Mutating a minibinder against immunity protein Imm1

The target was the bacterial immunity protein Imm1, possibly a single domain of it: MKLNFKDYAIEPLPERDFLDANSLNDFLEDQRNESMMCKLVSDSGYQLQIGIDGDIGCAQFLSNDDMPPYYMALAPIQIIEEDSHDFDMTGSATYVASEHCLPFDLLKKIVIEFLQTGQRSELVKWEEV

The starting binder was: MEPRRLTPEERAERARRWFEENQPADRTILKVEADGEHAAVVYYRRPDGVLYAPKLAGPGFAPDNPEPDTMPFVGKVREREILQ

All structures and effects below were computed, not measured, with each effect drawn from a comparison of predicted interfaces.

Binding after G58E+K76F+R80Y was predicted to be far weaker than for the starting design, which remained the baseline. The binder's Lys76, on its fourth strand, had formed salt bridges with target Glu99 and Glu127, and its Arg80, on the second helix, with target Asp83. Loop residue Gly58 had only grazed target Tyr8. The candidate could not be placed reliably on the target. Removing positive charges that faced acidic partners was a plausible cause, although no mutation was tested separately.

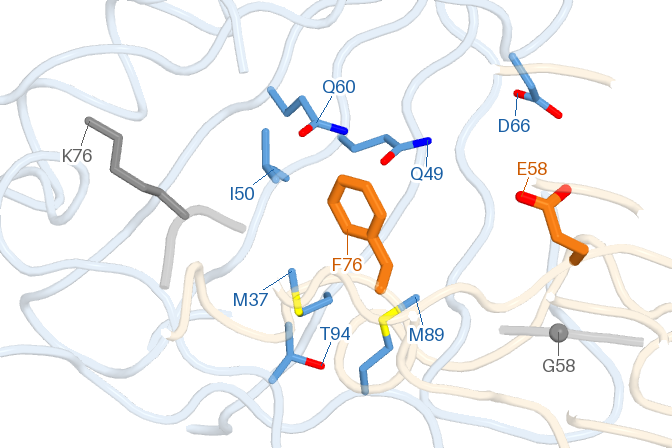
K76F and G58E, laid onto the earlier pose near target Met37, Gln49 and Met89, with old side chains in gray, new ones in orange and target residues in blue. Only one of the repeated predictions is pictured each time, with dashes for its possible hydrogen bonds; the text counts only contacts that most of the models share.

For H38L+K55P, computed binding was essentially unaltered, and the baseline stayed. The binder's His38, in a loop, had hydrogen bonded to target Glu11, whereas leucine found no lasting partner. Lys55, on the binder's third strand, had lain against target Met89 and hydrogen bonded to Ser92, Thr94 and the backbone of Ala93. Proline instead met target Gln49, Leu62, Asp66 and Tyr70 in a different binding arrangement, so the tie did not show that the lysine was dispensable in the original one.

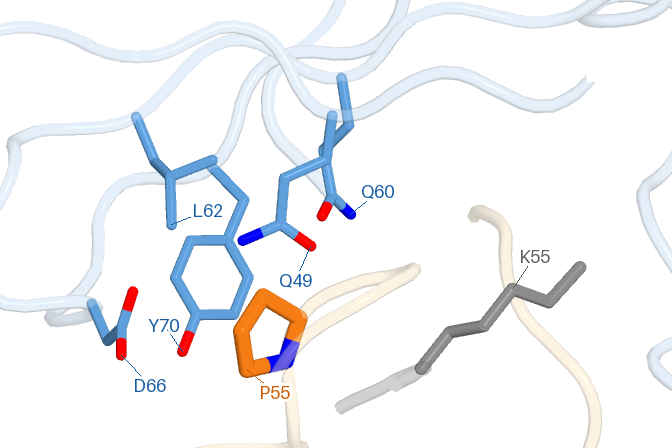
K55P, with the old binder laid onto the new pose, near target Gln49, Leu62, Asp66 and Tyr70.

Checked in silico, F73R looked like a downgrade and was dropped. The binder's Phe73, on the fourth strand, had nestled among target Met37, Gln49, Cys58, Gln60, Met72, Thr94 and Val96. With arginine, the prediction settled on no dependable arrangement. This largely nonpolar pocket had no acidic residue to offset a buried positive charge, which probably explained the loss.

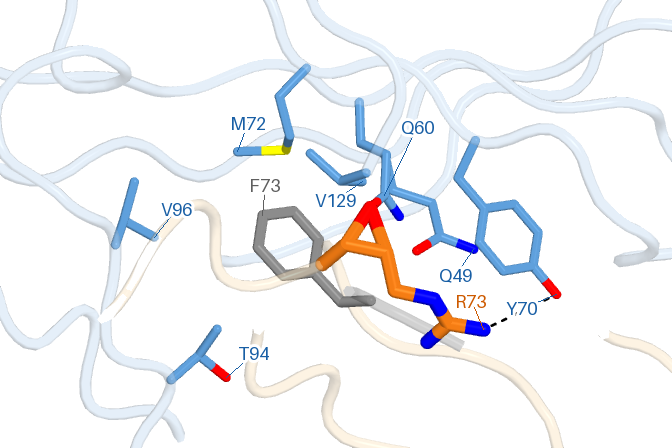
F73R among target Gln49, Gln60, Met72, Thr94 and Val96.

With N22V+P72D, predicted affinity was roughly maintained, and the baseline was kept. On the binder's first helix, valine preserved Asn22's contact with target Met67 and added Pro68. On the fourth strand, Pro72 had rested against target Asp66, while aspartate lay against Met89. The binder shifted, gaining a salt bridge from its Arg27 to target Glu128 but losing contact between its Gln23 and target Tyr70. Gains and losses apparently cancelled.

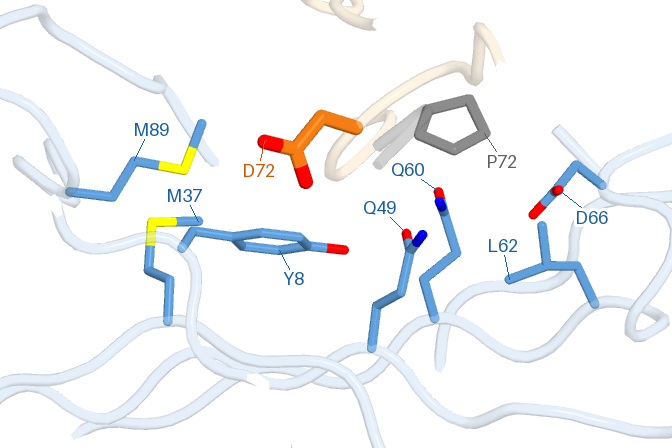
P72D near target Gln49, Asp66 and Met89.

The mutant Q23F+D64E+F73W showed enhanced binding in the prediction and became the baseline. The binder's Trp73 kept all of phenylalanine's partners and also reached target Ala59 and Met89, while the backbone of neighbouring Pro72 gained a hydrogen bond to target Gln49. In the binder's loops, Phe23 lay against target Pro68 and Tyr70, giving up glutamine's hydrogen bond to the latter, and position 64 made no lasting contact before or after. Fuller occupation of the pocket was an attractive explanation, but the credit belonged to the set.

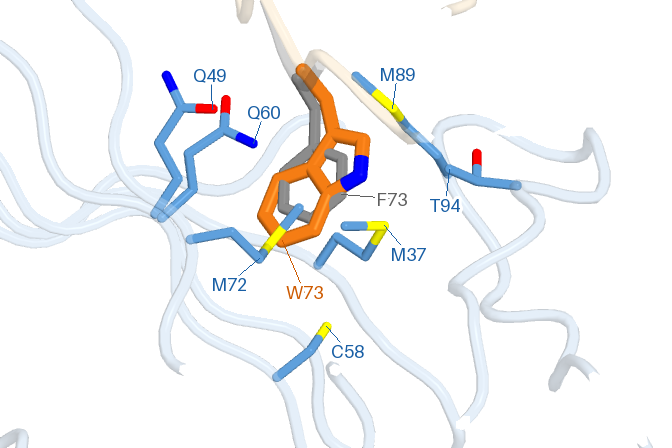
F73W among target Met37, Gln49, Cys58, Met72 and Met89.

Binding after V74I was predicted to be weaker, so valine stayed. At this position on the binder's fourth strand, both residues made a backbone hydrogen bond to target Gln60 and sat against target Tyr70 and Val129. The binder's Pro72 even gained a backbone hydrogen bond to that glutamine. The contacts did not explain the decline, though the extra methyl group may have crowded a snug site.

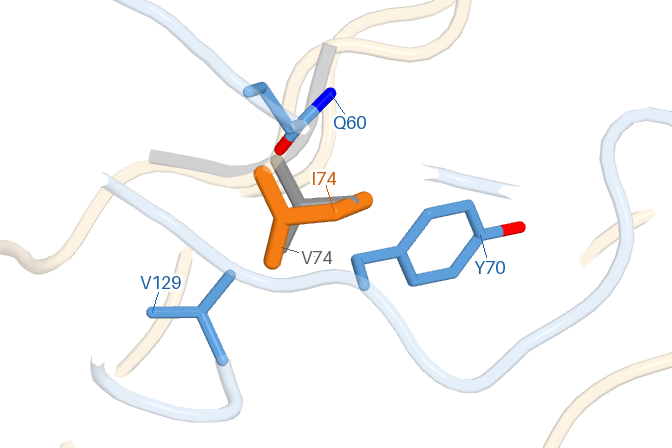
V74I beside target Gln60, Tyr70 and Val129.

For W18L+M71F, the computation gave weaker binding, and neither mutation was kept. The binder's Met71, on the fourth strand, had fitted among target Tyr8, Met37, Cys38, Gln49 and Met89, whereas phenylalanine reached only Tyr8 and Lys39. On the binder's first helix, Trp18 had brushed target Tyr70, and leucine had no regular partner. A rigid ring probably could not follow a recess that suited flexible methionine, although the accompanying mutation left this uncertain.

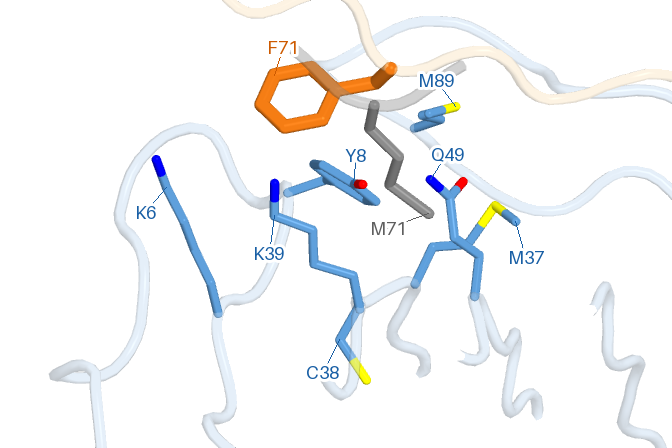
M71F near target Tyr8, Met37, Lys39 and Met89.

Checked in silico, R80K looked like an upgrade and was carried forward. Lysine on the binder's second helix kept the salt bridge that arginine had made with target Asp83, and elsewhere the binder's Met71 gained contact with target Lys39. Since the charge pairing was the same, the local contacts offered little explanation for the improvement.

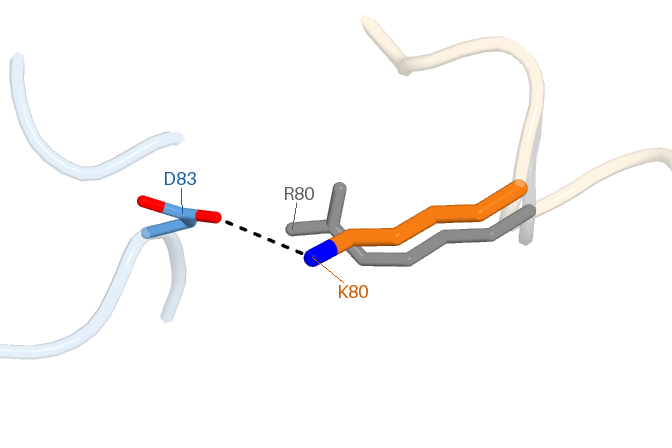
R80K beside target Asp83.

With R46Q+E81D, predicted affinity worsened sharply, and the pair was discarded. The binder's Arg46, on the second strand, had lain against target Val129 and hydrogen bonded to its backbone, but glutamine scarcely reached it. On the binder's second helix, Glu81 had touched target Tyr95, and aspartate lost that contact. Both replacements were shorter, so lost reach could have mattered at either site. Glutamine also removed a positive charge near the acidic end of the target chain.

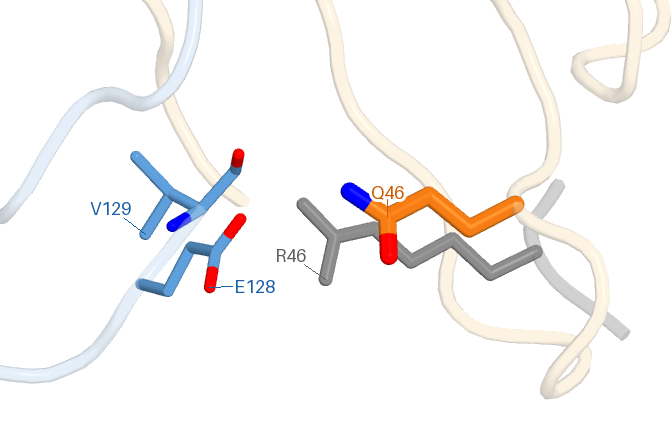
R46Q near target Glu128 and Val129.

The mutant P54V had enhanced predicted binding and became the baseline. Neither residue at this position on the binder's third strand stayed in contact with the target, so the effect was presumably indirect, perhaps because valine suits a strand better than proline does. The binder's Arg46 exchanged its contacts with target Val129 for a salt bridge to Glu128. Binder His38 also reached target Ile10 and binder Arg78 hydrogen bonded to target Tyr95, while binder Lys76 lost its bridge to target Glu99.

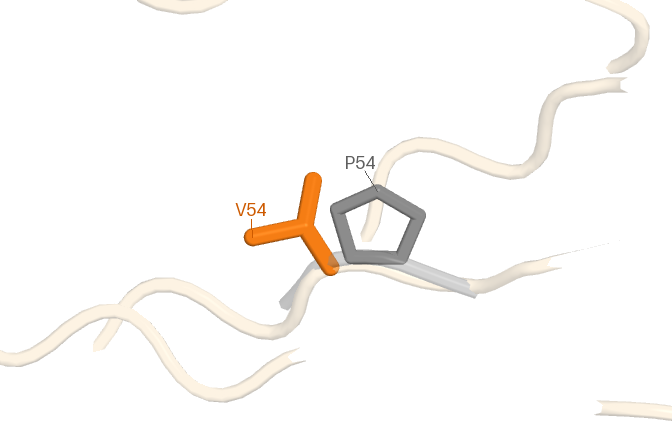
P54V, with no target residue close enough to be drawn.

Binding after R46L+Y52I+P72K was predicted to be much weaker, and the baseline was unchanged. Leucine at binder position 46 lost the salt bridge to target Glu128. On the binder's third strand, isoleucine preserved Tyr52's contact with target Val129. Lysine at binder position 72 formed a salt bridge with target Asp66 but gave up proline's contact with target Tyr70 and its backbone hydrogen bond to target Gln49. The new charge pair did not rescue the candidate, and the damage could not be assigned to one mutation.

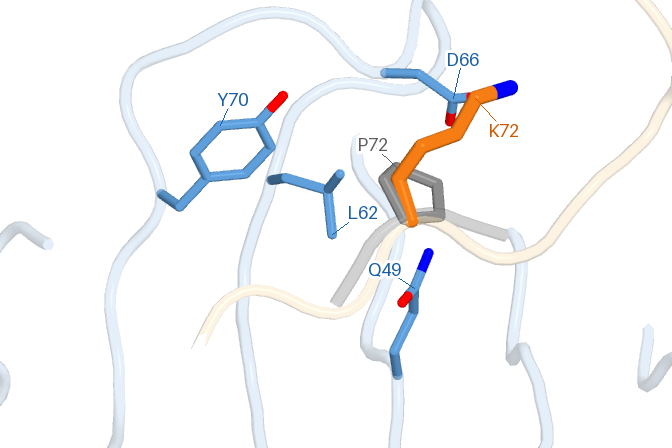
P72K among target Gln49, Leu62, Asp66 and Tyr70.

For N22K, computed binding was tighter, and lysine joined the baseline. On the binder's first helix, Asn22 had touched target Met67. Lysine hydrogen bonded to the backbone of target Asp65 and lay against Asp66, which the binder's Trp18 now also contacted. A long, positive side chain probably suited this acidic loop, even though no salt bridge was seen. The gain came despite the binder's Arg78 losing its contacts with target Asp83 and Tyr95.

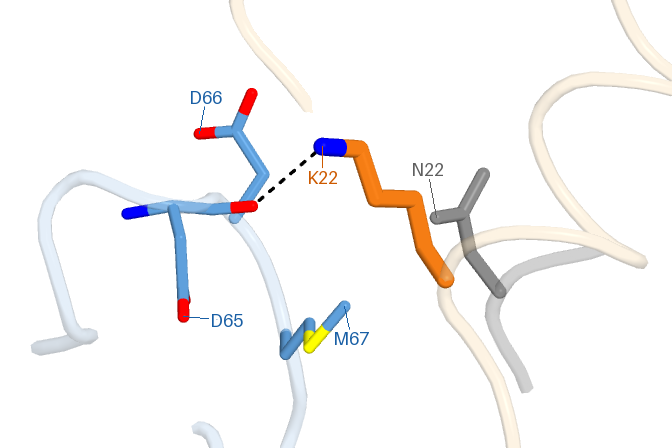
N22K beside target Asp65, Asp66 and Met67.

Checked in silico, P72L looked like a severe downgrade and was rejected. Leucine kept the binder's backbone hydrogen bond to target Gln49 and its contacts with target Asp66 and Tyr70, and it added Leu62. Elsewhere, binder Arg78 recovered its partners, while binder Trp18 lost target Asp66 and binder Met71 lost target Lys39. These exchanges hardly accounted for so large a drop. Since short aspartate had been tolerated in a shifted arrangement, leucine's greater bulk may have been the problem.

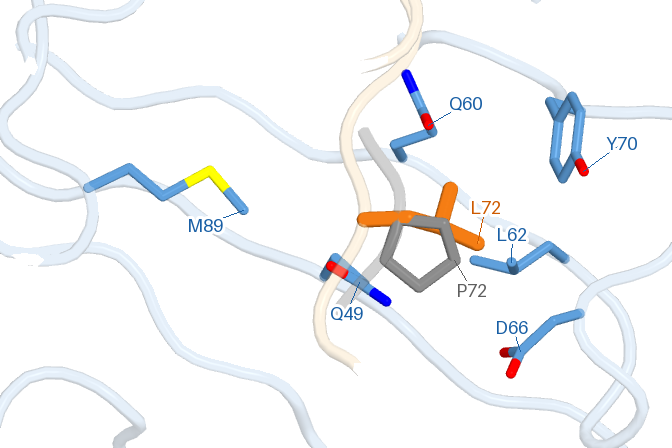
P72L among target Gln49, Leu62, Asp66 and Tyr70.

With P59R+P63V, predicted affinity improved, and both loop mutations entered the baseline. Neither of the binder's prolines had made a lasting contact. Arg59 now lay against target Ile10 and hydrogen bonded to its backbone, while Val63 remained without a partner. The binder's His38 and Lys55 also gained contact with target Thr90 and Ser92, respectively. Arginine's reach offered the most direct explanation, but a change in loop shape from either mutation could have contributed.

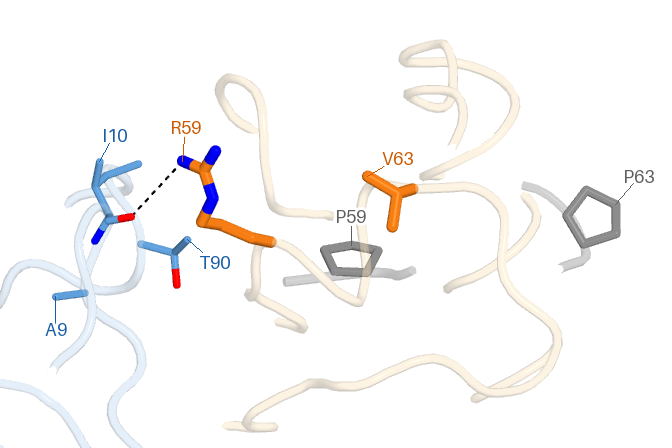
P59R and P63V, with the old binder laid onto the new pose, near target Ala9, Ile10 and Thr90.

The mutant V74F showed greatly diminished binding in the prediction and was set aside. Phenylalanine kept valine's contacts with target Tyr70 and Val129 and the backbone hydrogen bond to Gln60, against which it now also pressed. New hydrogen bonds appeared elsewhere, but binder Trp18, Pro24 and His38 lost target Asp66, Pro68 and Thr90, respectively. Taken with the isoleucine result, this suggested a site with little spare room, where larger side chains disturbed the binder's seating.

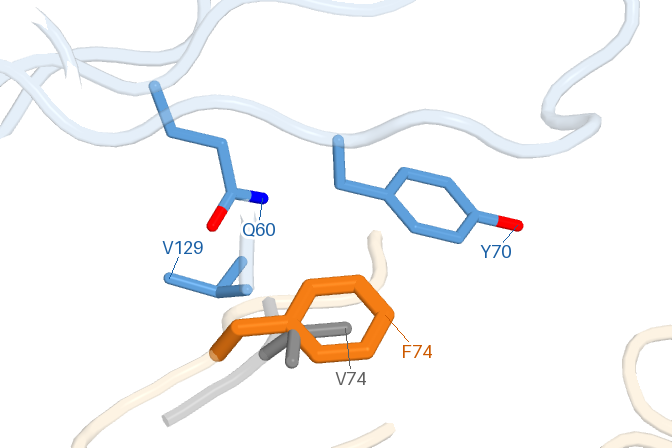
V74F beside target Gln60, Tyr70 and Val129.

Binding after R46W was predicted to be far weaker, so arginine stayed. Tryptophan lost the salt bridge to target Glu128 and found no regular partner. The binder shifted, and its Trp18, Lys22 and Pro24 lost contacts with target Asp66 and Pro68. Unlike the glutamine and leucine candidates, this one isolated position 46, and together they suggested that a long, positive side chain helped hold the binder at the end of the target chain.

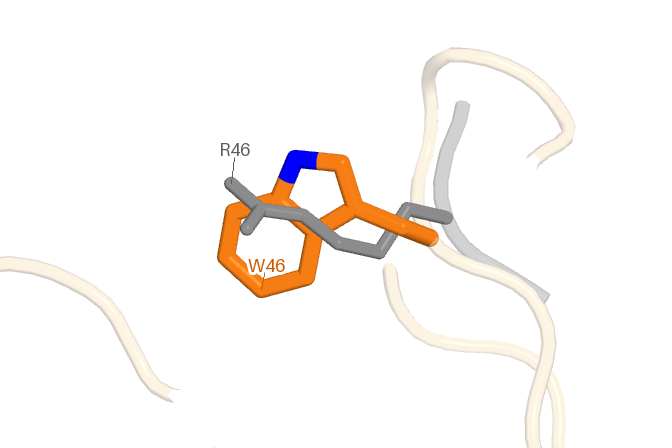
R46W, with the old binder laid onto the new pose and no target residue close enough to be drawn.

For F23N+G58T, computed binding was weaker, and the baseline stood. In the binder's loops, asparagine kept Phe23's contact with target Pro68 but lost Tyr70, while threonine settled against target Tyr8, which Gly58 had only skimmed. The binder's Trp18, Lys22 and Pro24 also lost contacts with target Asp66 and Pro68. Either the missing aromatic ring or the loss of glycine's backbone freedom could have been responsible.

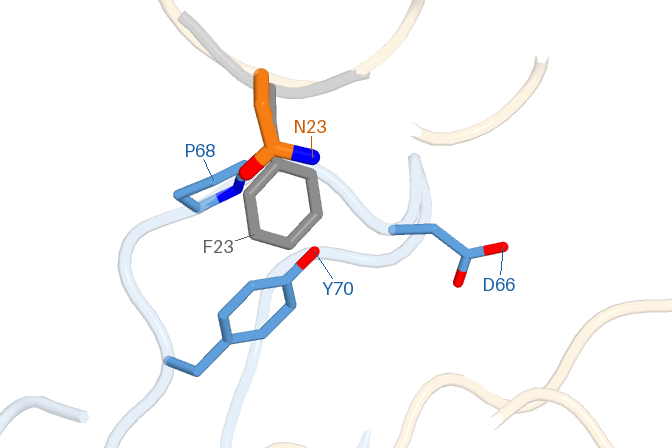
F23N near target Asp66, Pro68 and Tyr70.

Checked in silico, A57R looked like a downgrade and was not retained. On the binder's third strand, Ala57 had rested against target Met89. Arginine instead hydrogen bonded to target Thr94 and the backbone of Ser92, both already partners of the binder's Lys55, which lost its own contact with target Met89. The new hydrogen bonds apparently did not repay the lost nonpolar packing, and the neighbouring positive charges may have competed.

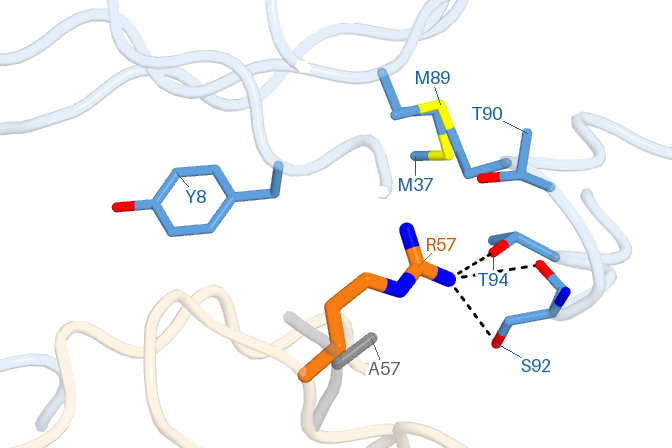
A57R near target Met89, Ser92 and Thr94.

With P72L tried again on the current baseline, predicted affinity worsened greatly, and proline stayed. Leucine once more added target Leu62 to proline's contacts. The binder's Trp18 again lost target Asp66, and this time binder Lys22 also lost its hold on target Asp65 and Asp66. The repeat supported the inference that extra bulk here unsettled the first helix's contacts with the acidic loop.

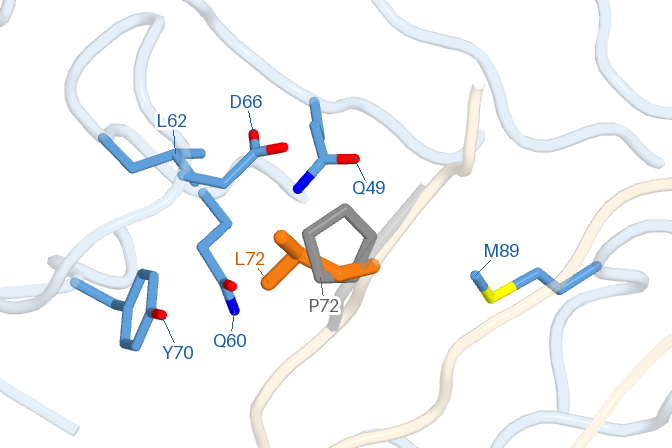
P72L beside target Gln49, Leu62, Asp66 and Tyr70.

The best design carried N22K+Q23F+P54V+P59R+P63V+D64E+F73W+R80K. It had a confidently modelled interface and was predicted to bind far better than the starting design.

Its sequence was: MEPRRLTPEERAERARRWFEEKFPADRTILKVEADGEHAAVVYYRRPDGVLYAVKLAGRGFAVENPEPDTMPWVGKVREKEILQ

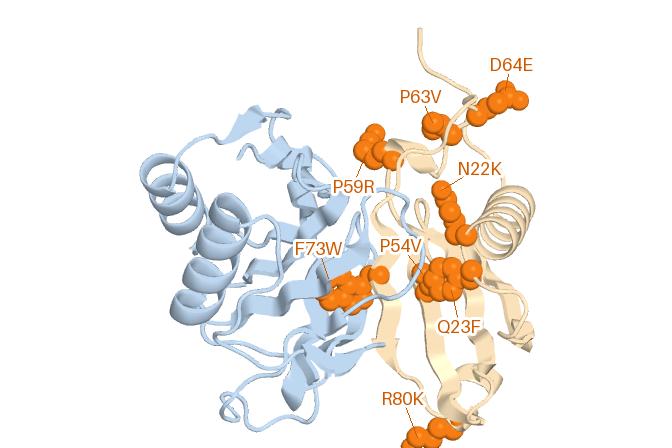
The final complex, with the target in pale blue, the binder in pale orange and side chains that differ from the start as orange spheres.

The predictions favored an interface centred on the binder's fourth strand. Position 73 suited a large aromatic residue in the pocket lined by target Met37, Cys58, Met72 and Met89. Flexible methionine appeared to suit position 71, while compact Pro72 and Val74 sat against target Tyr70 and made backbone hydrogen bonds to target Gln49 and Gln60. Nearby, binder Ala57 covered target Met89, and binder Phe23 lay against target Pro68 and Tyr70.

Around this core, the predictions favored long, positive binder side chains: Arg46 at target Glu128, Lys22 at the target's Asp65 and Asp66 loop and, less certainly, Arg59 at target Ile10 and Lys76 at target Glu127. Valine was preferred to proline at binder position 54, away from direct contact. The changes to avoid were a positive charge at 73, added bulk at 57, 72 or 74, and removal of Arg46. Extra contacts alone did not guarantee stronger predicted binding, particularly when they came at the expense of those the binder already had.